A methionine in one of the target's helices offers a flexible, oily side chain to an approaching binder, in a site that also includes acidic residues and several loops. The target is a DUF424 family protein from Methanosarcinaceae archaeon Am2, and the binder is a nanobody. Every structure and outcome here comes from computer prediction, with nothing measured at the bench.

Target sequence: MYVKTYKSEKNFMVAVCDRDLIGQKLKNEKCEIHVSASFYQGNEADAETVTRLLMSATTANLIGKKSVSCAIDCELIDPDSVIYFGDIPHALYFTI

Starting nanobody: EVQLVESGGGLVQAGGSLRLSCVASGITIENSNMAWYRQPPGNERDWVATITRRRTFYADSVKGRFTVSRDNAKNTLYLQMNSLEPEDTATYYCWDRKNNIWGQGTLVTVSS

Backbone model:
């Protein structure tokens, strides 16, 4: 997986992407997403590293089966809230 | 309004035990994603433990020594701290992930 972090004074955002999705444009009946390298392509990381980063995240943006599974497994994301582009899951988490 | 209030901190000798409490109001903590953080003197706030609906997660530095739990009837989050070490000295905070609300903190001092 690729993981990229974005830190500000009050927020820590974690972007996670499956490696094979970089550069793809994904579409469903409602919307389109570009899996841009500038947003998602940070360091390579395993599931343990991604999970530790997600524990600290105030927001998360995840795309791909492996990436979204990390967030579901640590219960950051409810499986019922996942958006699909064909077979590819996408999930967003925000603090209010 | 959501409010979190930590208590149970104090002075304890190394090897000792302490249980912290975090009482929640304005939210129901049952099934909530909540966490404990700590801020050692002069340092940044570090993640300690997280509890979700079905799971618990721990930082490597506390694994096997600390246990996070909750009592839904009392709407209270707990941190049981065993085998305390001087490096565990910090202000401990609870955090509600959904609302991004922090408690005021409770100080734990571990003497050698």

Residues are numbered sequentially along each chain, with no antibody numbering scheme. All mutations are in the binder. Each candidate is built from and compared with the baseline, the best design so far.

## Candidate 1

Q: What happens when Arg55 to Gly removes a side chain from CDR2?

A: The candidate comes out behind in the prediction. Arg55 hydrogen-bonds to the backbone of target Asp73, whereas the glycine version has no reliable placement on the target. Losing the side chain, or loosening the loop, may be responsible.

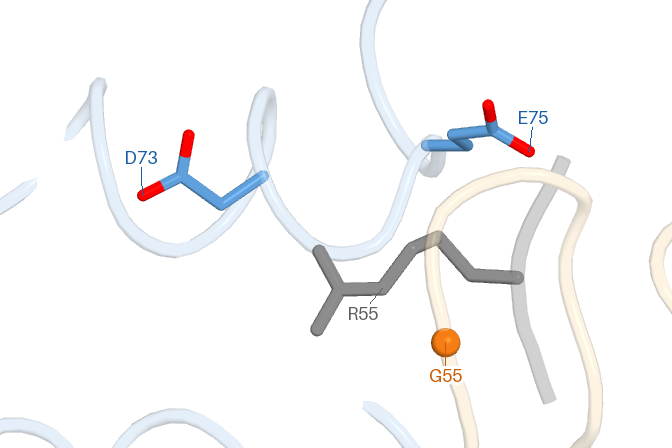
Arg55 to Gly near target Asp73 and Glu75, with the old side chain gray, the new residue orange and the target blue. Dashes in these pictures mark polar contacts in a single prediction; the description keeps to bonds found in a majority of the models.

## Candidate 2

Q: How does Arg53 to His, also in CDR2, fare?

A: It is predicted to be harmless, without a gain. Arg53 uses its backbone to hydrogen-bond with target Glu75. Histidine only grazes that glutamate, and binder Arg54 loses its own backbone bond to it. These losses leave the unchanged outcome unexplained, and the baseline stays.

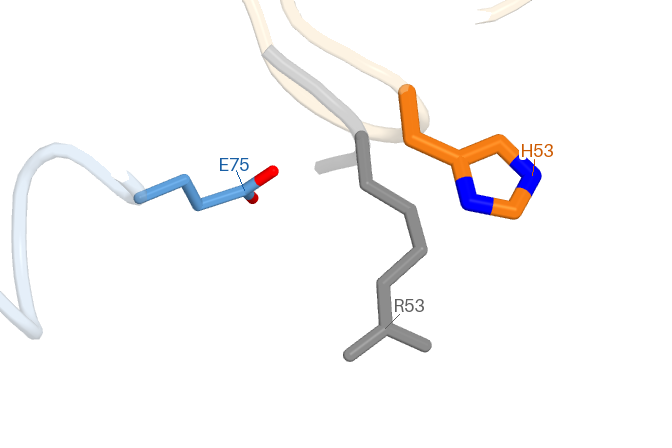
Arg53 to His beside target Glu75.

## Candidate 3

Q: What about Thr52 to Arg in the same loop?

A: The calculation disfavors it. Threonine both hydrogen-bonds to target Glu75 and rests against it, while arginine leaves the docking uncertain. Opposite charges usually attract, but this position probably needs a short side chain.

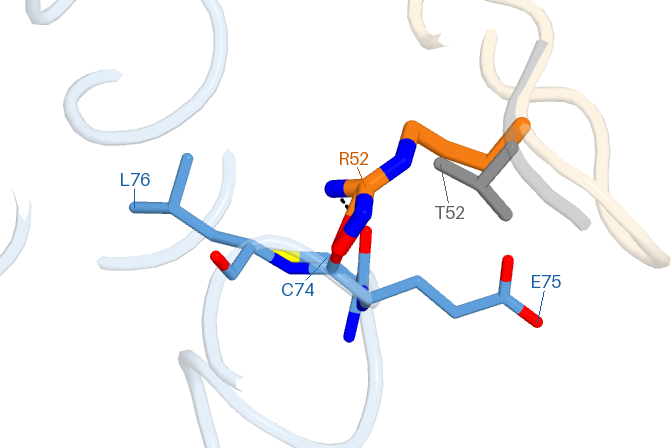
Thr52 to Arg with target Cys74, Glu75 and Leu76.

## Candidate 4

Q: In CDR3, what does Arg97 to Met do?

A: It is predicted to be harmful. Arg97 hydrogen-bonds to the backbone of target Leu54, Met55 and Ala57, and lies against target Leu76 and Tyr93. With methionine, the model finds no convincing complex. Backbone carbonyls at a helix end welcome a positive hydrogen-bond donor, which methionine cannot supply.

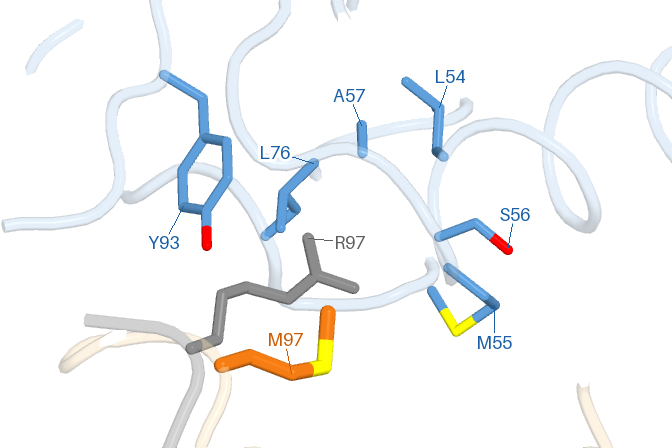
Arg97 to Met among target Leu54, Met55, Ala57, Leu76 and Tyr93.

## Candidate 5

Q: And if the mutation is Arg97 to Trp?

A: This candidate falls far behind in the prediction. Arginine's backbone bonds give way to an arrangement too uncertain to read. Tryptophan has a donor, but it is uncharged and fixed in a broad ring, so it probably cannot reach the same carbonyls.

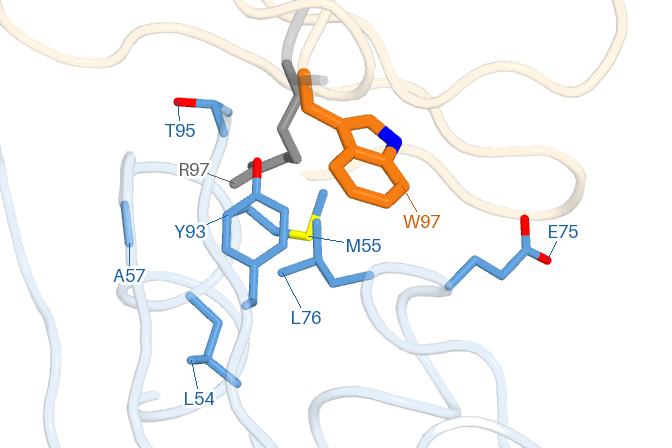
Arg97 to Trp with target Leu54, Met55, Ala57 and Tyr93.

## Candidate 6

Q: One position along, what comes of Lys98 to Tyr?

A: The calculation is indifferent. Lysine merely brushes target Thr95 and Ile96. Tyrosine settles against Ile96 and makes a backbone-to-backbone hydrogen bond with it, while binder Trp95 gains contact with target Thr58. Extra contacts do not always improve a design, and Lys98 stays.

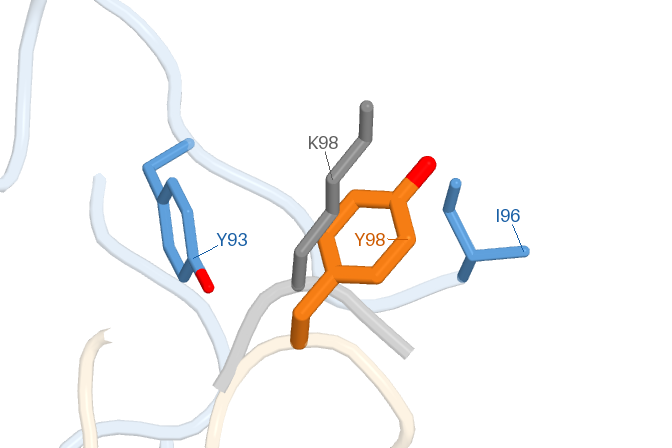
Lys98 to Tyr near target Tyr93 and Ile96.

## Candidate 7

Q: How do Thr52 to Ile, Arg55 to Tyr and Arg97 to Tyr perform together?

A: The trio is strongly disfavored by the calculation. The original side chains hydrogen-bond to target Glu75, the Asp73 backbone and the backbone around Met55, respectively. The candidate has no dependable binding geometry, and no single mutation can be assigned the blame.

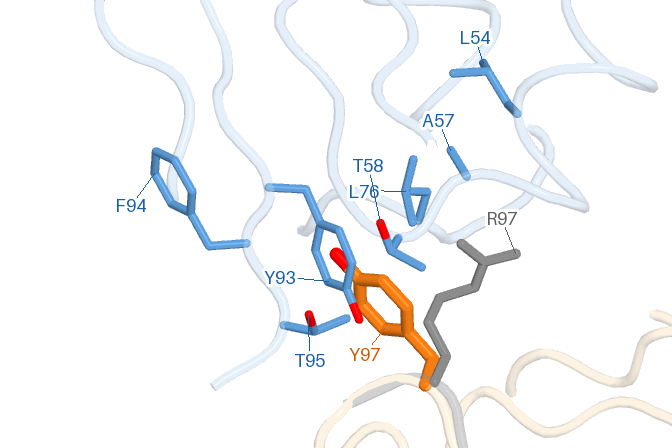
Arg97 to Tyr, laid onto the earlier design's pose, near target Leu54, Ala57, Leu76 and Tyr93.

## Candidate 8

Q: What is the effect of Arg97 to Ile alone?

A: The prediction puts it far behind, with no trustworthy fit to the target. Short, branched isoleucine could offer oily surface to target Leu76 and Tyr93, but it lacks arginine's reach and polar tip. Hydrophobic contact alone appears insufficient here.

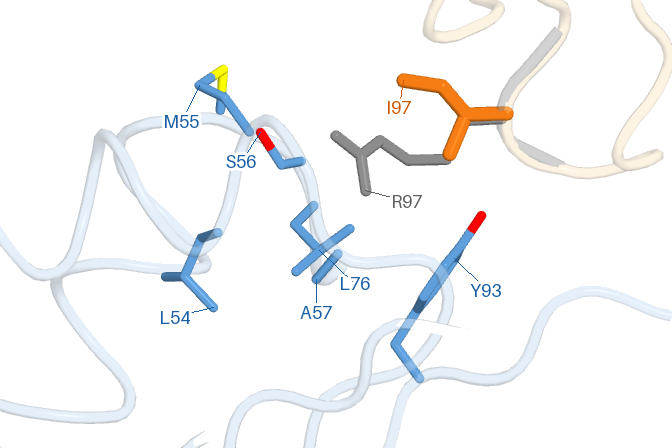
Arg97 to Ile, laid onto the earlier design's pose, with target Leu54, Met55, Ala57, Leu76 and Tyr93.

## Candidate 9

Q: Back in CDR2, what follows from Arg54 to Tyr?

A: The prediction is about level, so the baseline stands. Both residues lean on target Glu75 and hydrogen-bond to it through their backbone. That bond needs no particular side chain, which may explain why the positive charge is dispensable.

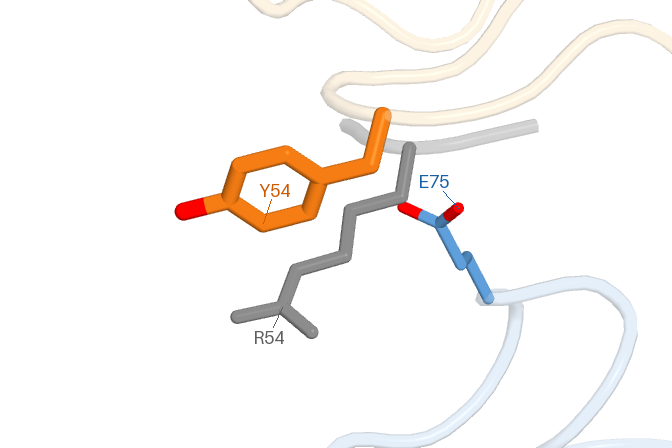
Arg54 to Tyr beside target Glu75.

## Candidate 10

Q: What does combining Thr28 to Ser, Arg53 to Lys and Arg55 to Leu achieve?

A: The candidate comes out ahead in the prediction, and all three mutations enter the baseline. Position 28 in CDR1 makes no lasting target contact before or after. Lys53 keeps the backbone bond to target Glu75, while Leu55 trades the bond to target Asp73 for packing against Glu75. Framework Tyr37 also gains a hydrogen bond to target Ser56. This candidate alone cannot show which mutation matters.

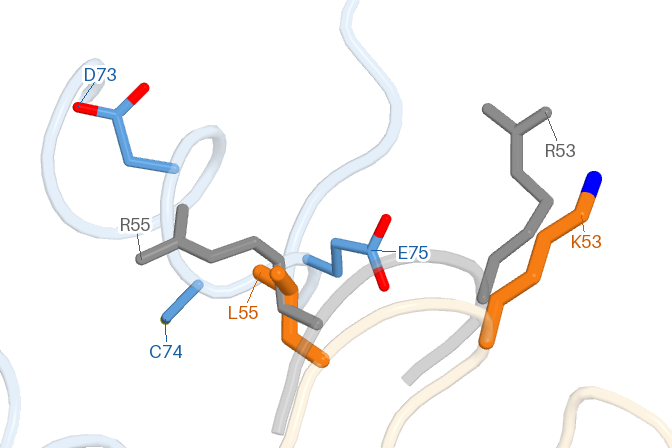
Arg55 to Leu and Arg53 to Lys with target Asp73, Cys74 and Glu75.

## Candidate 11

Q: In CDR1, how is Asn33 to Trp received?

A: It is predicted to be helpful and is carried forward. Asparagine hardly reaches target Glu75, but tryptophan spreads across target Met55, Cys74, Glu75 and Leu76. Binder Arg97 gives up some packing on Met55. The large ring probably covers a mostly hydrophobic patch that asparagine leaves open.

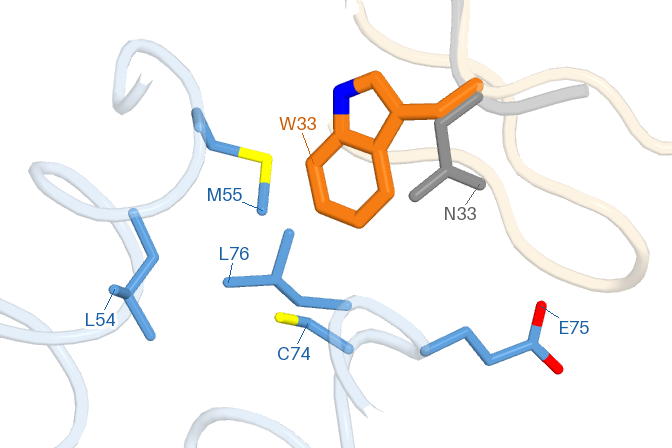
Asn33 to Trp with target Met55, Cys74, Glu75 and Leu76.

## Candidate 12

Q: Where does Leu55 to Tyr leave the design?

A: It comes out far behind in the prediction. In the current baseline, leucine nestles against target Cys74 and Glu75, whereas tyrosine keeps only the Glu75 contact. The long, rigid ring may fit this spot poorly, though one lost contact hardly explains so large a drop.

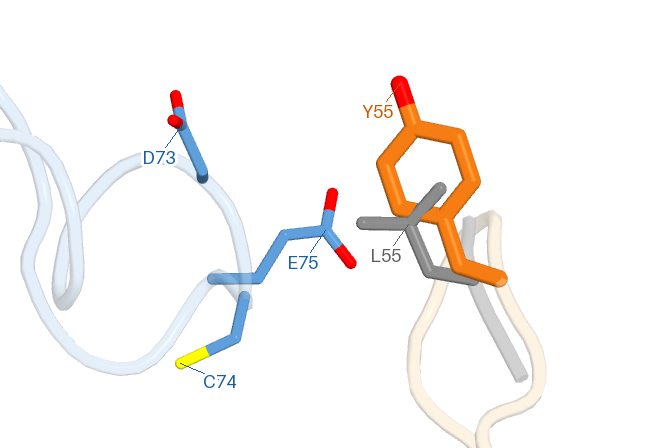
Leu55 to Tyr near target Asp73, Cys74 and Glu75.

## Candidate 13

Q: What does the calculation make of Thr52 to Ser?

A: It disfavors the mutation. Serine keeps both the hydrogen bond and the packing with target Glu75, and binder Asn100 gains contact with target Thr95, so the contacts offer no clear reason. Threonine's methyl group may help hold the hydroxyl and the loop in place.

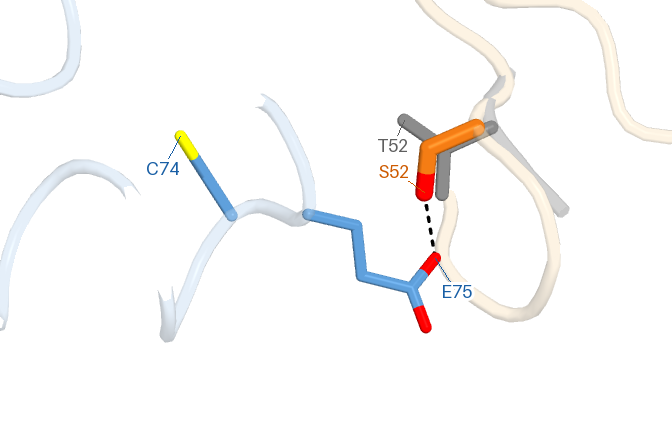
Thr52 to Ser beside target Cys74 and Glu75.

## Candidate 14

Q: What results from Lys53 to Thr, Leu55 to Ile and Arg97 to Lys together?

A: The set is predicted to be very harmful. The baseline residues contact target Glu75, Cys74 and the backbone around Met55, but the model cannot place this candidate with confidence. Each swap looks modest, and their separate effects are hidden in the combination.

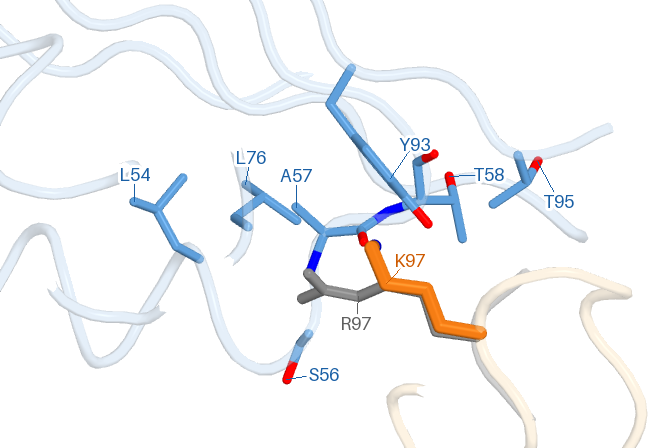
Arg97 to Lys, laid onto the earlier design's pose, near target Leu54, Ala57, Leu76 and Tyr93.

## Candidate 15

Q: How does Arg97 to Lys do by itself?

A: The calculation favors it, and it joins the baseline. Like arginine, lysine bonds to the backbone of target Leu54, Met55 and Ala57 and lies along Leu76 and Tyr93. Binder Asn100 also picks up contact with target Thr95. Lysine's compact charged tip may fit the carbonyls more neatly. The previous candidate's drop therefore seems to involve Thr53, Ile55 or both.

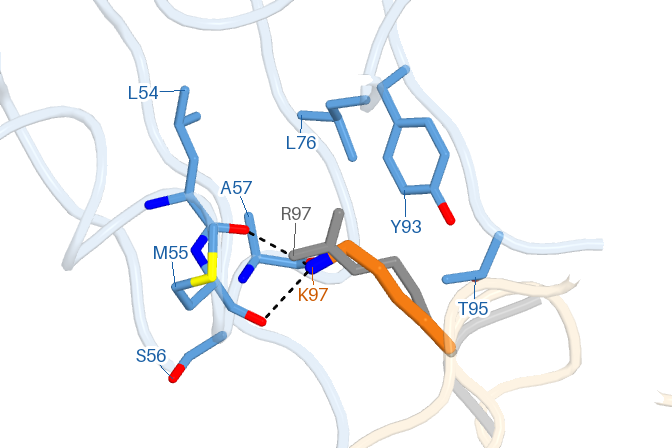
Arg97 to Lys among target Leu54, Met55, Ala57, Leu76 and Tyr93.

## Candidate 16

Q: What happens with Arg54 to Gly?

A: This candidate comes out ahead in the prediction and becomes the baseline. Arginine by now has a salt bridge and packing with target Glu75, yet glycine keeps only the backbone hydrogen bond. The contacts do not account for the gain. Glycine may let the loop turn more comfortably around the glutamate.

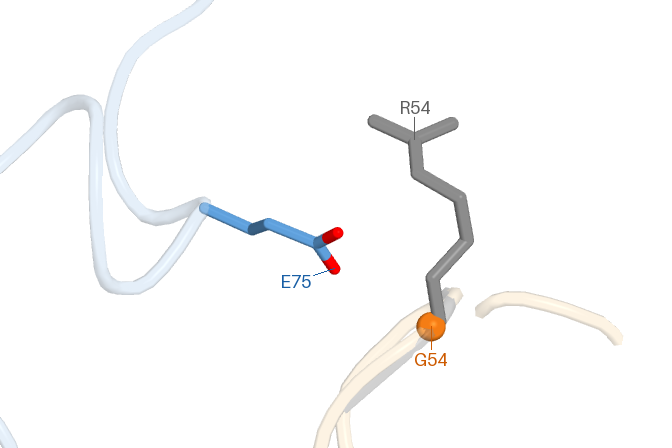
Arg54 to Gly next to target Glu75.

## Candidate 17

Q: At the start of CDR2, what is the result of Thr50 to His?

A: It is heavily disfavored by the calculation. Threonine sits against target Met55, and with histidine no well-defined complex emerges. The ring is probably too bulky for the space beside the methionine.

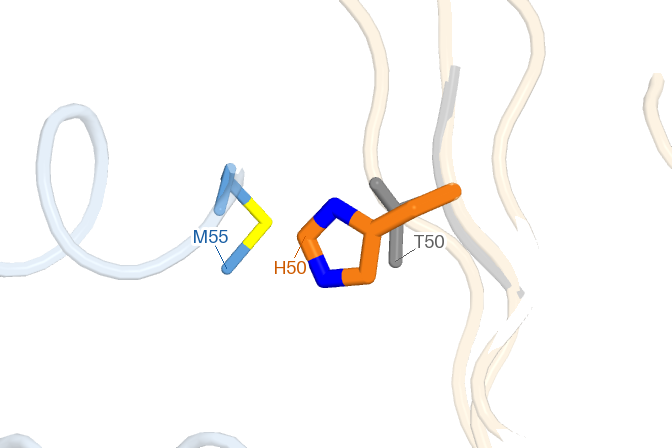
Thr50 to His, laid onto the earlier design's pose, with target Met55.

## Candidate 18

Q: What if Leu55 to Arg restores the starting residue?

A: The reversal is predicted to be harmful. Arginine regains its bond to the backbone of target Asp73 but gives up leucine's packing on Cys74 and Glu75. This isolates one mutation from candidate 10 and suggests that, in the present baseline, snug packing is worth more than that bond.

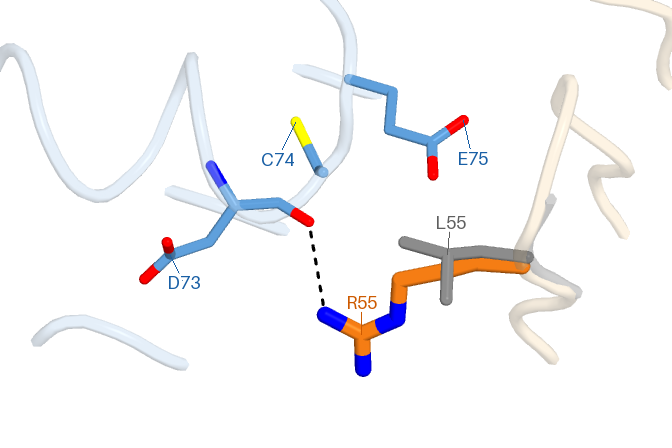
Leu55 to Arg with target Asp73, Cys74 and Glu75.

## Candidate 19

Q: How does Thr50 to Ala compare?

A: It lands far behind in the prediction. Alanine scarcely reaches target Met55, where threonine makes close contact. With both a larger and a smaller residue disfavored, this position seems to need a close match in size.

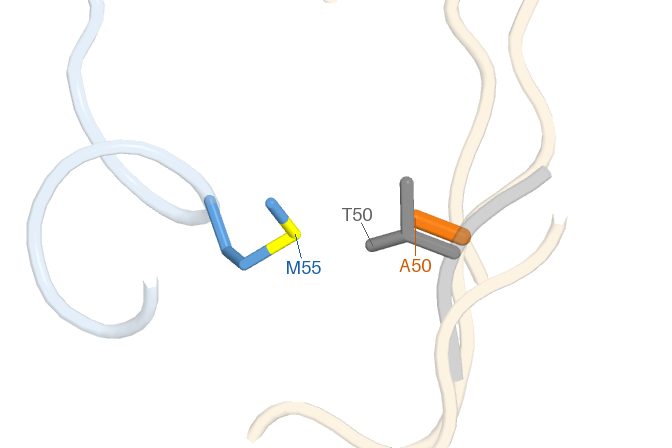
Thr50 to Ala beside target Met55.

## What this target wants

The best design is candidate 16, which comes out far ahead of the start and has a confidently predicted interface. It carries Thr28 to Ser, Asn33 to Trp, Arg53 to Lys, Arg54 to Gly, Arg55 to Leu and Arg97 to Lys.

Final nanobody: EVQLVESGGGLVQAGGSLRLSCVASGISIENSWMAWYRQPPGNERDWVATITKGLTFYADSVKGRFTVSRDNAKNTLYLQMNSLEPEDTATYYCWDKKNNIWGQGTLVTVSS

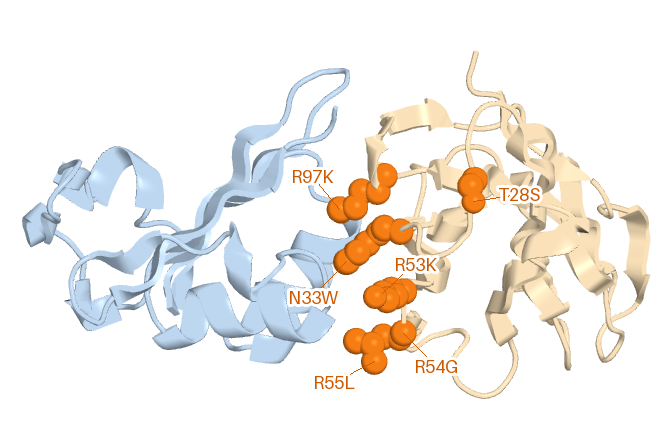
The final complex, with the target pale blue, the binder pale orange and side chains that differ from the start as orange spheres.

The predictions favor enclosing target Met55 with binder Trp33, Trp47, Thr50 and Phe57. A broad aromatic ring suits position 33, and threonine's size suits position 50. At binder position 97, they favor a long, flexible, positive side chain, lysine over arginine, to meet the backbone of target Leu54, Met55 and Ala57.

Around target Glu75, they favor threonine at binder position 52, backbone hydrogen bonds from positions 53 and 54, glycine at 54, and leucine at 55, which also reaches target Cys74. Positive side chains aimed at this glutamate bring no automatic benefit.

The changes to avoid, according to the predictions, are uncharged residues at binder position 97, histidine or alanine at 50, arginine or serine at 52, and glycine, tyrosine or a return to arginine at 55.